A helical minibinder against the urease accessory protein UreE

The starting design was an 82-residue minibinder that laid two helices across strands and loops of UreE from Alphaproteobacteria. The structures and outcomes described here were computed by a structure prediction model, and no binding was measured.

Target sequence: MAERPTARILHRAGTWSGAYDLATLTYEERFLRRKMLTTVHDEAFLADLPETVSLGHGDALELTDGRLIEVIAAEEPLYEITGENLTRLAWHIGNRHMPCQIEPGRLLIQRDHVIRDMLERLGASLRDVQEPFTPEGGAYGHGRTHSHAH

Starting design: NEEEEKEQKELLEKQERLLKNHLELYRIVKKHVKDKKKRKIYLEFLAKRIILMIETFMKMNEKTRKKFLKFFIKEIKENAKR

Predicted complex (target, then binder):
Amino acid sequence: MAERPTARILHRAGTWSGAYDLATLTYEERFLRRKMLTTVHDEAFLADLPETVSLGHGDALELTDGRLIEVIAAEEPLYEITGENLTRLAWHIGNRHMPCQIEPGRLLIQRDHVIRDMLERLGASLRDVQEPFTPEGGAYGHGRTHSHAH
Amino acid sequence: NEEEEKEQKELLEKQERLLKNHLELYRIVKKHVKDKKKRKIYLEFLAKRIILMIETFMKMNEKTRKKFLKFFIKEIKENAKR
């Protein structure tokens, strides 16, 4: 019937150039295989990748006609964490397997009242923010989201 | 006239989404994109799409434009707090 623009190829950040449009996606929205997405200019397309992946900020999805849609980390509800002992706080967050963005002078995590209570007891100051979320990845950041086929 | 009212509602909804998407991307670029080359590219991209927002606005009747301008003022004020 109507042909829908479809992206079947993923290009990792740094390996491509020339975006046609942008899609802003939260951390959870960036974990996908097959999903209808909308660009920042309100154009719909289908992401239909060969396997479930975590899209990164700066990656591109290639439509079947060759146009590239760049993935941008969307603003989303987070806690900004500050305090004197951020290294220890990050260790506690990691010990609970929570995604954590580590920056000089602060940490960012998704909002969770149980984790907030723990961090406050450890002396952290937390502030509600709406910012892009790009937590630590690579060897550590994605292991918990992989499903094991039996 | 009901057809016009439906068309105007669709134009308003499209314009509101376009505005919110542009404001979000602008905030991301301003606050979180530090590479000067990337900042320039993204800002040029946003500027190129301003024409679409102008064209959509020009298709609106006076009643719909008033509704959008109220929404626009609200969104700009909220964005300034960020």
């Amino acid at each position: 019937m109507a042909e829908r623009p479809t992206a079947r190829i993923l290009h990792r950040a740094g390996t491509w150039s020339g975006a046609y449009d942008l899609a802003t996606l939260t951390y959870e929205e960036r974990f996908l295989r097959r999903k209808m997405l909308t660009t920042v200019h309100d154009e719909a397309f289908l992401a239909d990748l060969p396997e479930t992946v975590s899209l990164g900020h700066g990656d591109a999805l290639e439509l079947t006609d060759g146009r590239l849609i760049e993935v941008i980390a969307a603003e989303e509800p987070l806690y900004e964490i500050t305090g004197e002992n951020l290294t220890r706080l990050a260790w506690h967050i990691g010990n609970r397997h929570m995604p954590c963005q580590i920056e000089p002078g602060r940490l960012l995590i998704q909002r969770d009242h149980v984790i907030r209570d723990m961090l406050e007891r450890l002396g952290a100051s937390l502030r509600d923010v709406q910012e892009p979320f790009t937590p630590e990845g690579g060897a550590y950041g994605h292991g918990r989201t992989h499903s094991h086929a039996h | 006239n009901e057809e016009e009212e439906k068309e105007q509602k669709e134009l308003l909804e499209k314009q509101e989404r376009l505005l919110k998407n542009h404001l979000e991307l602008y905030r991301i670029v301003k606050k979180h994109v530090k590479d000067k080359k990337k900042r320039k590219i993204y800002l040029e991209f946003l500027a190129k799409r301003i024409i679409l927002m102008i064209e959509t606005f020009m298709k609106m009747n006076e009643k719909t434009r008033k509704k959008f301008l109220k929404f626009f003022i609200k969104e700009i004020k909220e964005n300034a707090k960020r």

The binder's Leu25, Ile28, Tyr42 and Phe45 covered a surface around the target's Leu22 and Ile72. Polar and charged side chains bordered this patch, reaching the target's Val40, His41, Asp42, Glu70 and Glu75. This design was the first lead, and each variant was made from and compared with the current lead.

The first variant had asparagine in place of Phe45, whose ring lay against the target's Tyr20, Asp21, Leu22 and His41. It scored far below the lead and had no reliable pose. A small polar amide probably could not replace so broad a nonpolar surface.

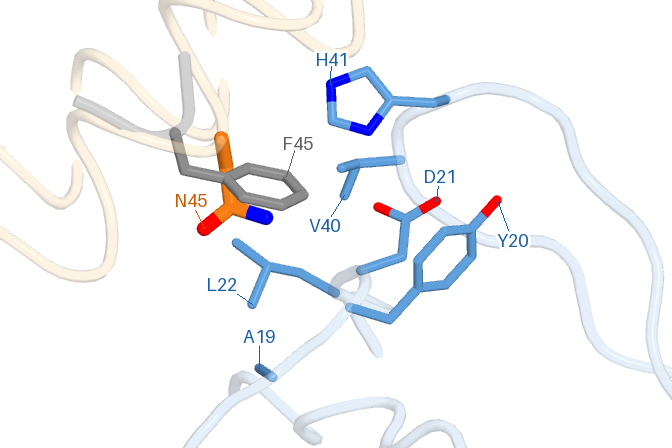
Asparagine in place of Phe45, overlaid on the lead's pose near target Tyr20, Leu22 and His41, with the old side chain gray, the new one orange and target residues blue. Here and below, any dashes link polar atoms that lie close in one sampled model; some don't hold up in repeat predictions, and the text doesn't count them.

Next came tyrosine in place of Glu24, which hydrogen-bonded to the backbone of target Glu75 despite their like charges. The variant ranked lower, and its placement was uncertain. Any relief from repulsion may have been outweighed by the difficulty of fitting a ring.

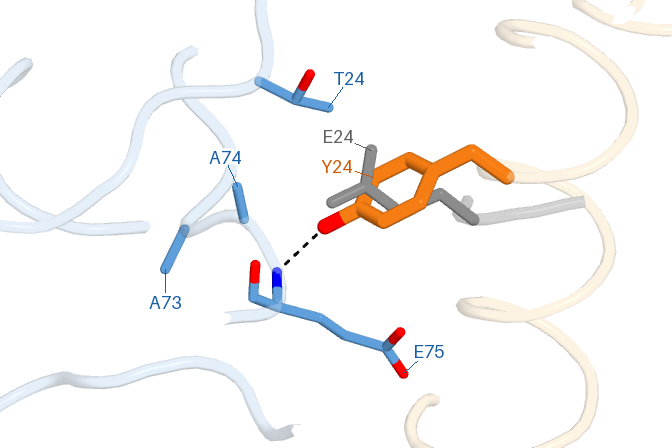
Tyrosine in place of Glu24, beside target Thr24, Ala74 and Glu75.

One variant combined leucine in place of Arg17, histidine in place of Asn21 and glutamine in place of Tyr42. The original residues, respectively, formed a salt bridge with target Asp42, hydrogen-bonded to the Val40 backbone, and lay against Glu70 and Ile72. The combination was predicted to diminish binding greatly. No convincing complex emerged, and the loss could not be assigned to one mutation.

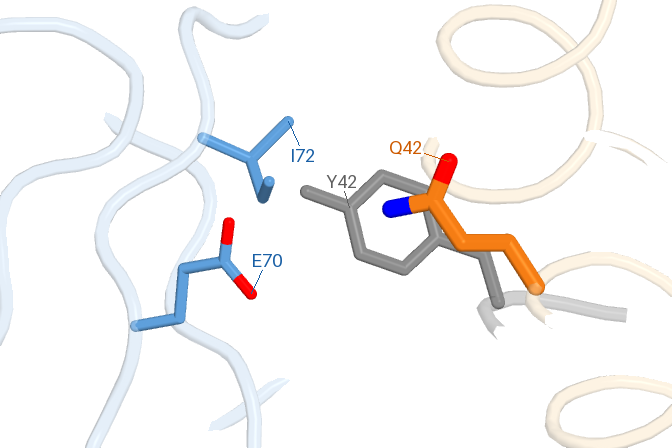
Glutamine in place of Tyr42, overlaid on the lead's pose near target Glu70 and Ile72.

Phenylalanine was then tried in place of His22, which only grazed target His41. The score was essentially unchanged. The new ring made no lasting contact, suggesting that this position contributed little.

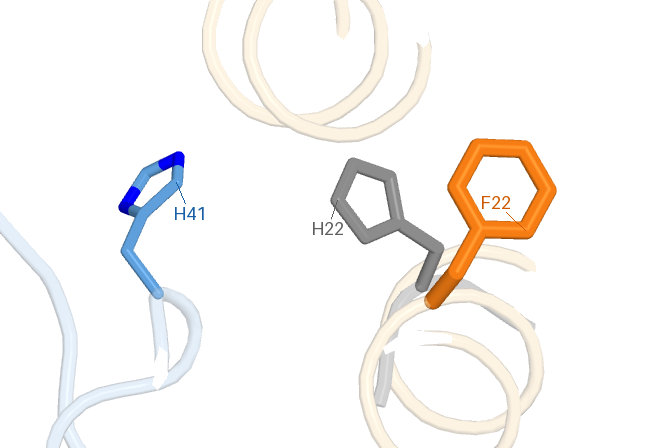
Phenylalanine in place of His22, near target His41.

Tyrosine in place of Arg27 altered a residue that rested on target Glu75 and formed a salt bridge with it. This variant was inferior by the score and could not be placed with confidence. A neutral ring presumably could not replace the charge pairing.

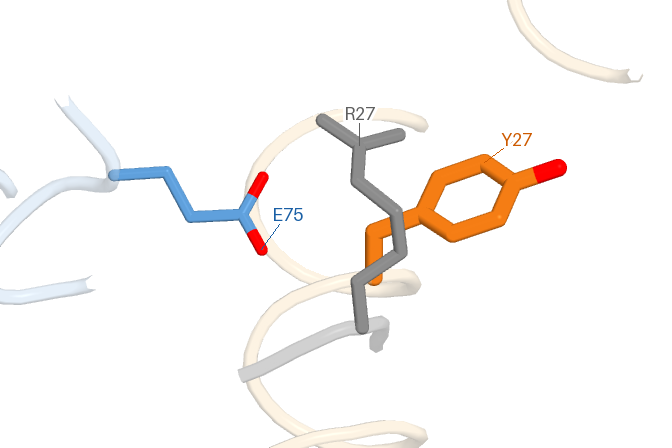
Tyrosine in place of Arg27, near target Glu75.

Another variant carried tyrosine in place of Lys14, histidine in place of Leu18 and asparagine in place of Arg82. On the target, Lys14 brushed Asp42, Leu18 leaned on His41, and Arg82 paired with Glu75 while touching Gln130. It ranked far lower, without a dependable pose. Losing both nonpolar packing and positive charge could explain this, though the effects were not separated.

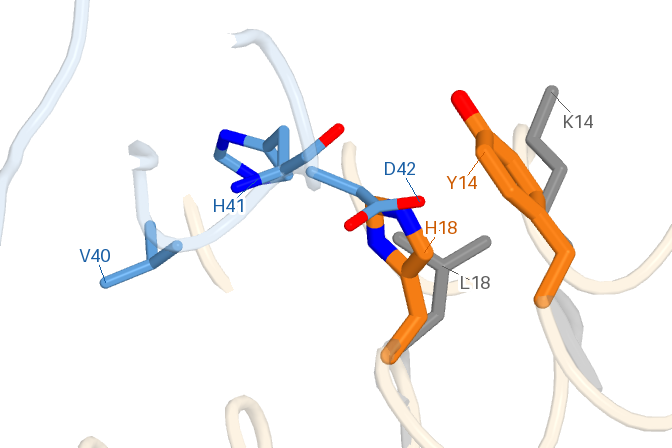
Histidine in place of Leu18 and tyrosine in place of Lys14, overlaid on the lead's pose near target Val40, His41 and Asp42.

Phenylalanine in place of Ile28 enlarged a side chain nestled among the target's Ile72, Glu75 and Pro132. The mutation was predicted to diminish binding, and the docking became uncertain. A flat ring may have fitted this space less well than a branched chain.

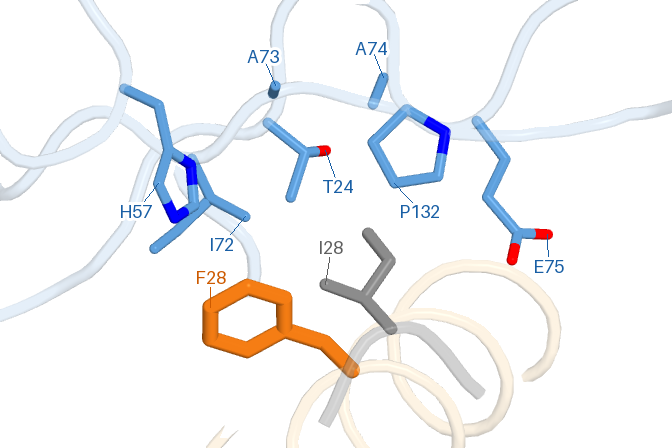
Phenylalanine in place of Ile28, among target Ile72, Glu75 and Pro132.

Arginine in place of Glu24 and histidine in place of Arg27 changed neighbors of target Glu75, while tyrosine in place of Phe45 added a hydroxyl to the ring lying on target Leu22 and His41. Together they scored far below the lead. With no trustworthy pose, the cause remained open, but moving a positive charge from position 27 to 24 had not preserved the score in this setting.

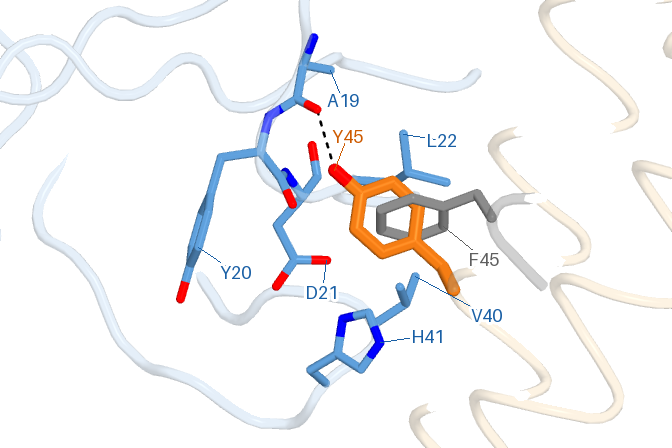
Tyrosine in place of Phe45, near target Tyr20, Asp21, Leu22 and His41.

Glycine in place of Leu25, tyrosine in place of Ile28 and lysine in place of Phe45 remodeled the patch covering target Leu22, Ile72 and His41. The variant ranked lower and lacked a credible pose. Glycine removes packing and tends to destabilize helices, and lysine is costly to bury, so several causes were plausible.

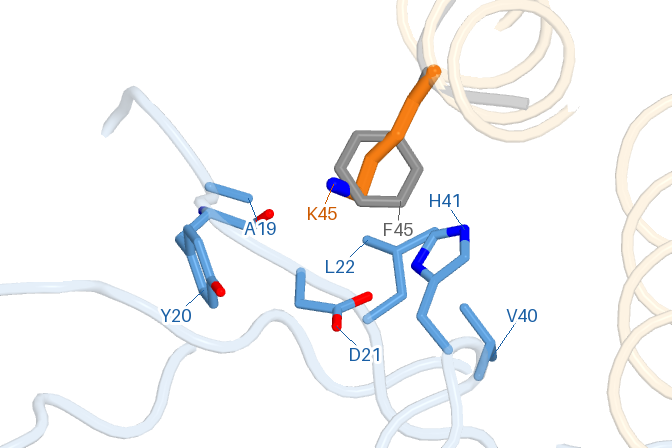
Lysine in place of Phe45, overlaid on the lead's pose near target Tyr20, Leu22 and His41.

Valine in place of Ile28 trimmed one carbon from the side chain touching target Ile72, Glu75 and Pro132. It scored below the lead, with an unreliable pose. Since both larger and smaller residues had lost ground, the site appeared to favor isoleucine's size and shape.

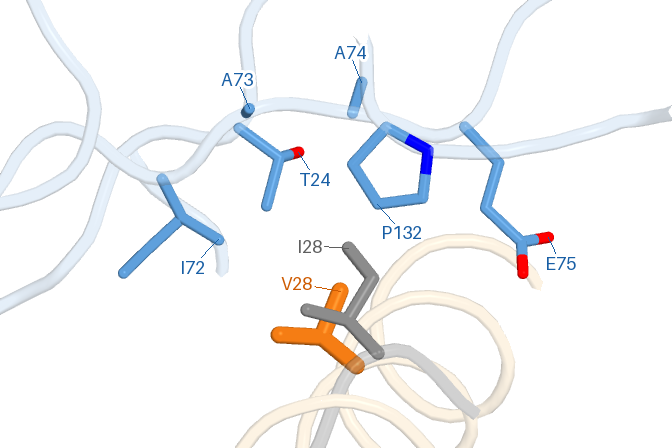
Valine in place of Ile28, among target Ile72, Glu75 and Pro132.

The next variant had arginine in place of Asn21, phenylalanine in place of His22 and lysine in place of Arg49. Asn21 had bonded to the target's Val40 backbone, His22 had skimmed its His41, and Arg49 had packed against and hydrogen-bonded to that histidine. The variant ranked level with the lead and was not kept. Arg21 lay against target Thr38 and Val40 and paired with Asp42, Lys49 touched His41 and bonded to the Val40 backbone, and Phe22 found no steady partner. The binder's Glu24 also gained a hydrogen bond to target Thr24. New contacts may simply have offset those lost.

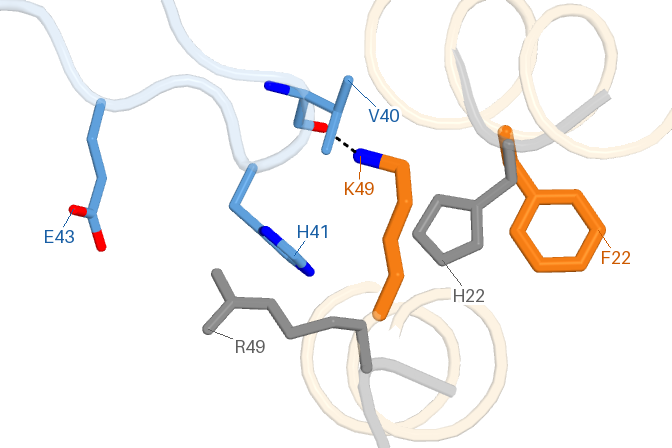
Lysine in place of Arg49 and phenylalanine in place of His22, near target Val40, His41 and Glu43.

Lysine in place of Arg17 kept the charge of the residue paired with target Asp42. The variant was inferior by the score, and its pose was doubtful. Arginine's longer reach and forked guanidinium group probably suited this carboxylate better.

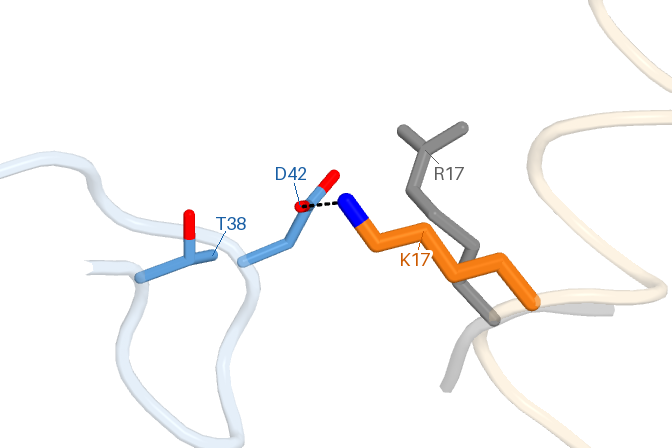
Lysine in place of Arg17, near target Thr38 and Asp42.

Lysine was also tried in place of Arg27, a salt-bridge partner of target Glu75. Predicted binding diminished, and no firm placement was found. As with tyrosine, the loss of the guanidinium group may have mattered, since charge alone did not suffice.

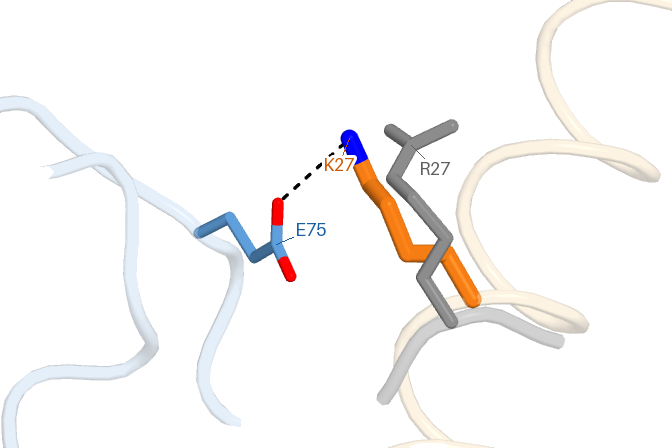
Lysine in place of Arg27, near target Glu75.

Isoleucine in place of Lys14, methionine in place of Arg27 and leucine in place of Tyr42 put nonpolar groups where the lead approached target Asp42, Glu75 and Glu70, respectively. The variant ranked far lower and had no well-defined pose. These residues could offer the carboxylates neither salt bridges nor strong hydrogen bonds, a likely but shared cause.

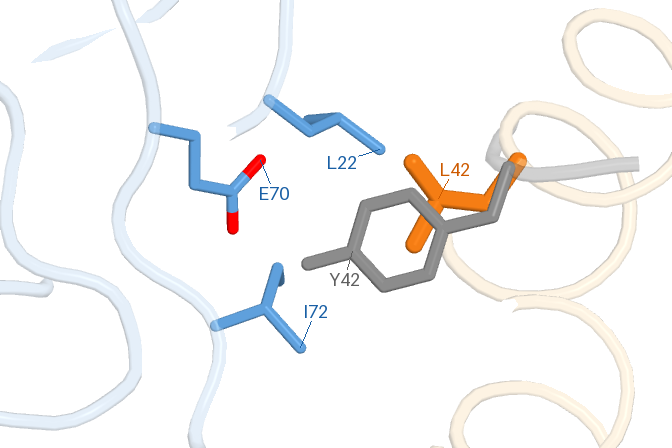
Leucine in place of Tyr42, overlaid on the lead's pose near target Leu22, Glu70 and Ile72.

Arginine in place of Ile41 changed a second-helix residue that had no regular contact with the target. This mutation was predicted to boost binding, and the variant became the current lead. Arg41 formed a salt bridge with target Glu70, so a long cationic side chain had apparently put an idle position to use.

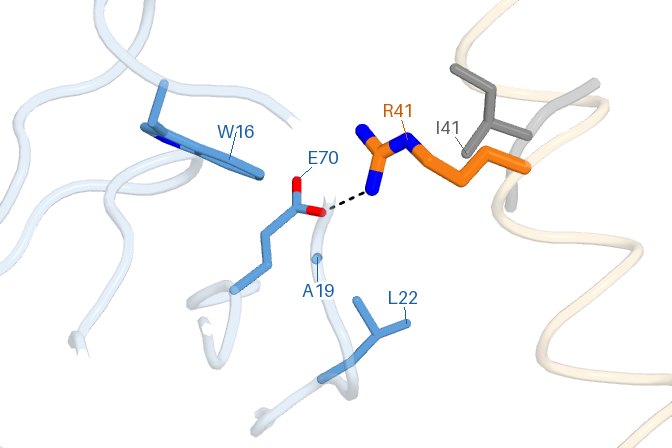
Arginine in place of Ile41, near target Trp16, Ala19, Leu22 and Glu70.

Tyrosine in place of Glu24 was revisited in this lead, where the glutamate touched target Ala74 and Glu75 and bonded to the latter's backbone. It scored below the lead. Tyr24 kept the backbone bond and rested on target Thr24 and Ala74, and the binder's Asn21 regained its bond to target Val40. However, the binder's Arg27, Ile28 and Tyr42 lost packing against target Glu75, Ile72 and Leu22, respectively. The bulky ring seemed to make its contacts at the expense of others.

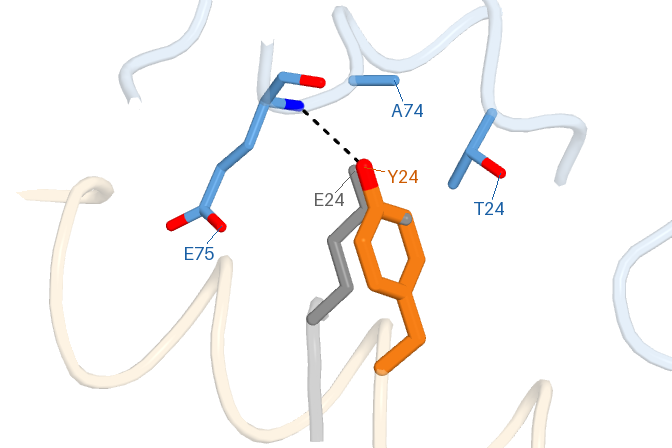
Tyrosine in place of Glu24 in the Arg41 design, beside target Thr24, Ala74 and Glu75.

A further variant had arginine in place of His32, lysine in place of Glu44 and isoleucine in place of Arg49. His32 had touched target Pro132, Glu44 had no steady partner, and Arg49 had lain on target Val40 and His41, bonding to the Val40 backbone. The variant was far superior by the score and became the current lead, with all three mutations carried forward.

Arg32 kept the Pro132 contact and added a salt bridge to target Glu131. Ile49 packed on Val40 and His41 without the hydrogen bond, while Lys44 remained unengaged. Elsewhere, the binder's Asn21, Glu24 and Phe45 backbone gained hydrogen bonds to target Val40, Thr24 and His41, respectively, and Glu24 escaped its close repulsion with Glu75. Better charge matching and a snugger fit may both have helped, but no mutation was tested alone.

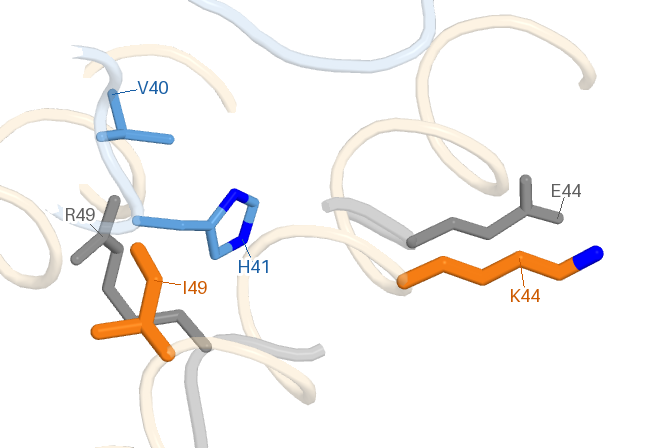
Isoleucine in place of Arg49 and lysine in place of Glu44, with target Val40 and His41.

Tryptophan in place of Phe45 was then combined with glycine in place of Lys48 and phenylalanine in place of Arg82. On the target, Phe45 covered Tyr20 through Leu22 and His41, Lys48 touched His41 and paired with Glu43, and Arg82 engaged Glu75 and Gln130. The variant ranked lower. Trp45 kept the old contacts and reached target Ala19, but Gly48 scarcely met His41, Phe82 lost steady contact, and the binder's Arg32 came near the like-charged target Arg106. The lost salt bridges may have outweighed any extra packing, leaving tryptophan's own effect unknown.

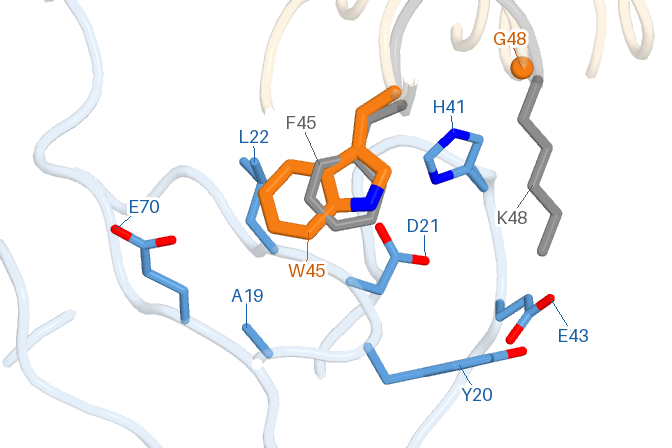
Tryptophan in place of Phe45 and glycine in place of Lys48, near target Ala19, Tyr20, Leu22, His41 and Glu43.

Arginine in place of Lys14 lengthened a side chain that only brushed target Asp42. The variant scored on a par with the lead, which was retained. Arg14 packed against Asp42 and formed a salt bridge with it, and the binder's Arg32 added one to target Glu75. These contacts did not explain the flat result, although both acids already had partners.

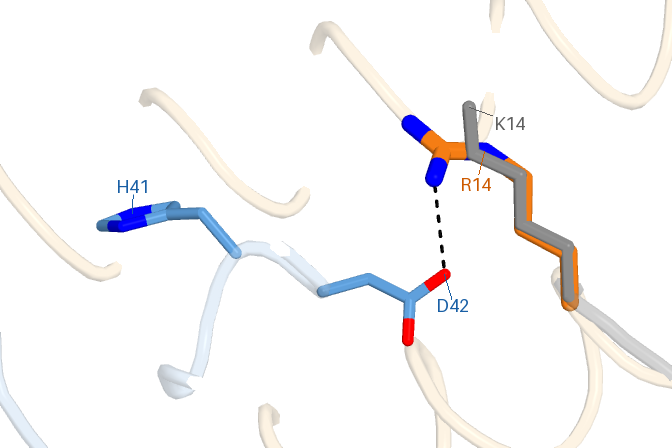
Arginine in place of Lys14, near target His41 and Asp42.

The best design overall therefore had arginine in place of Ile41, arginine in place of His32, lysine in place of Glu44 and isoleucine in place of Arg49. It ranked far higher than the starting design, and its interface was predicted with confidence.

Final design: NEEEEKEQKELLEKQERLLKNHLELYRIVKKRVKDKKKRKRYLKFLAKIIILMIETFMKMNEKTRKKFLKFFIKEIKENAKR

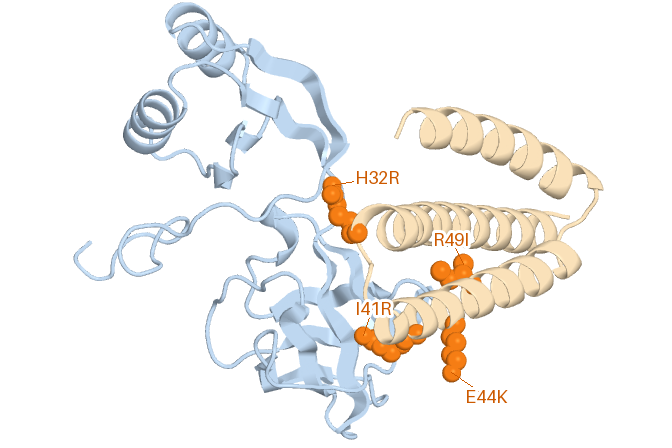
The final complex, with the target pale blue, the binder pale orange and side chains that differ from the start as orange spheres.

For this target, the predictions favored a closely fitted nonpolar center ringed by positive charge. The binder's center comprised an aromatic Phe45 over target Tyr20, Leu22 and His41, a branched Ile28 on target Ile72, and Leu25 on target Leu22, with Tyr42 both packing and hydrogen-bonding to target Glu70. Leu18, Ile49 and Leu52 supplied aliphatic surface around target His41, while Asn21 and Glu24 made hydrogen bonds at the margin.

At the rim, the predictions favored arginine at binder positions 17, 27 and 41, facing target Asp42, Glu75 and Glu70, each supported by a single mutation. Salt bridges from the binder's Arg32 to target Glu131, Lys48 to Glu43 and Arg82 to Glu75 also featured in the best design, though their separate worth was untested. The predictions disfavored a small polar residue at position 45, resizing Ile28, tyrosine at position 24, lysine at 17 or 27, and removing partners of the target's acids. An extra salt bridge to an acid that was already paired brought no clear predicted gain.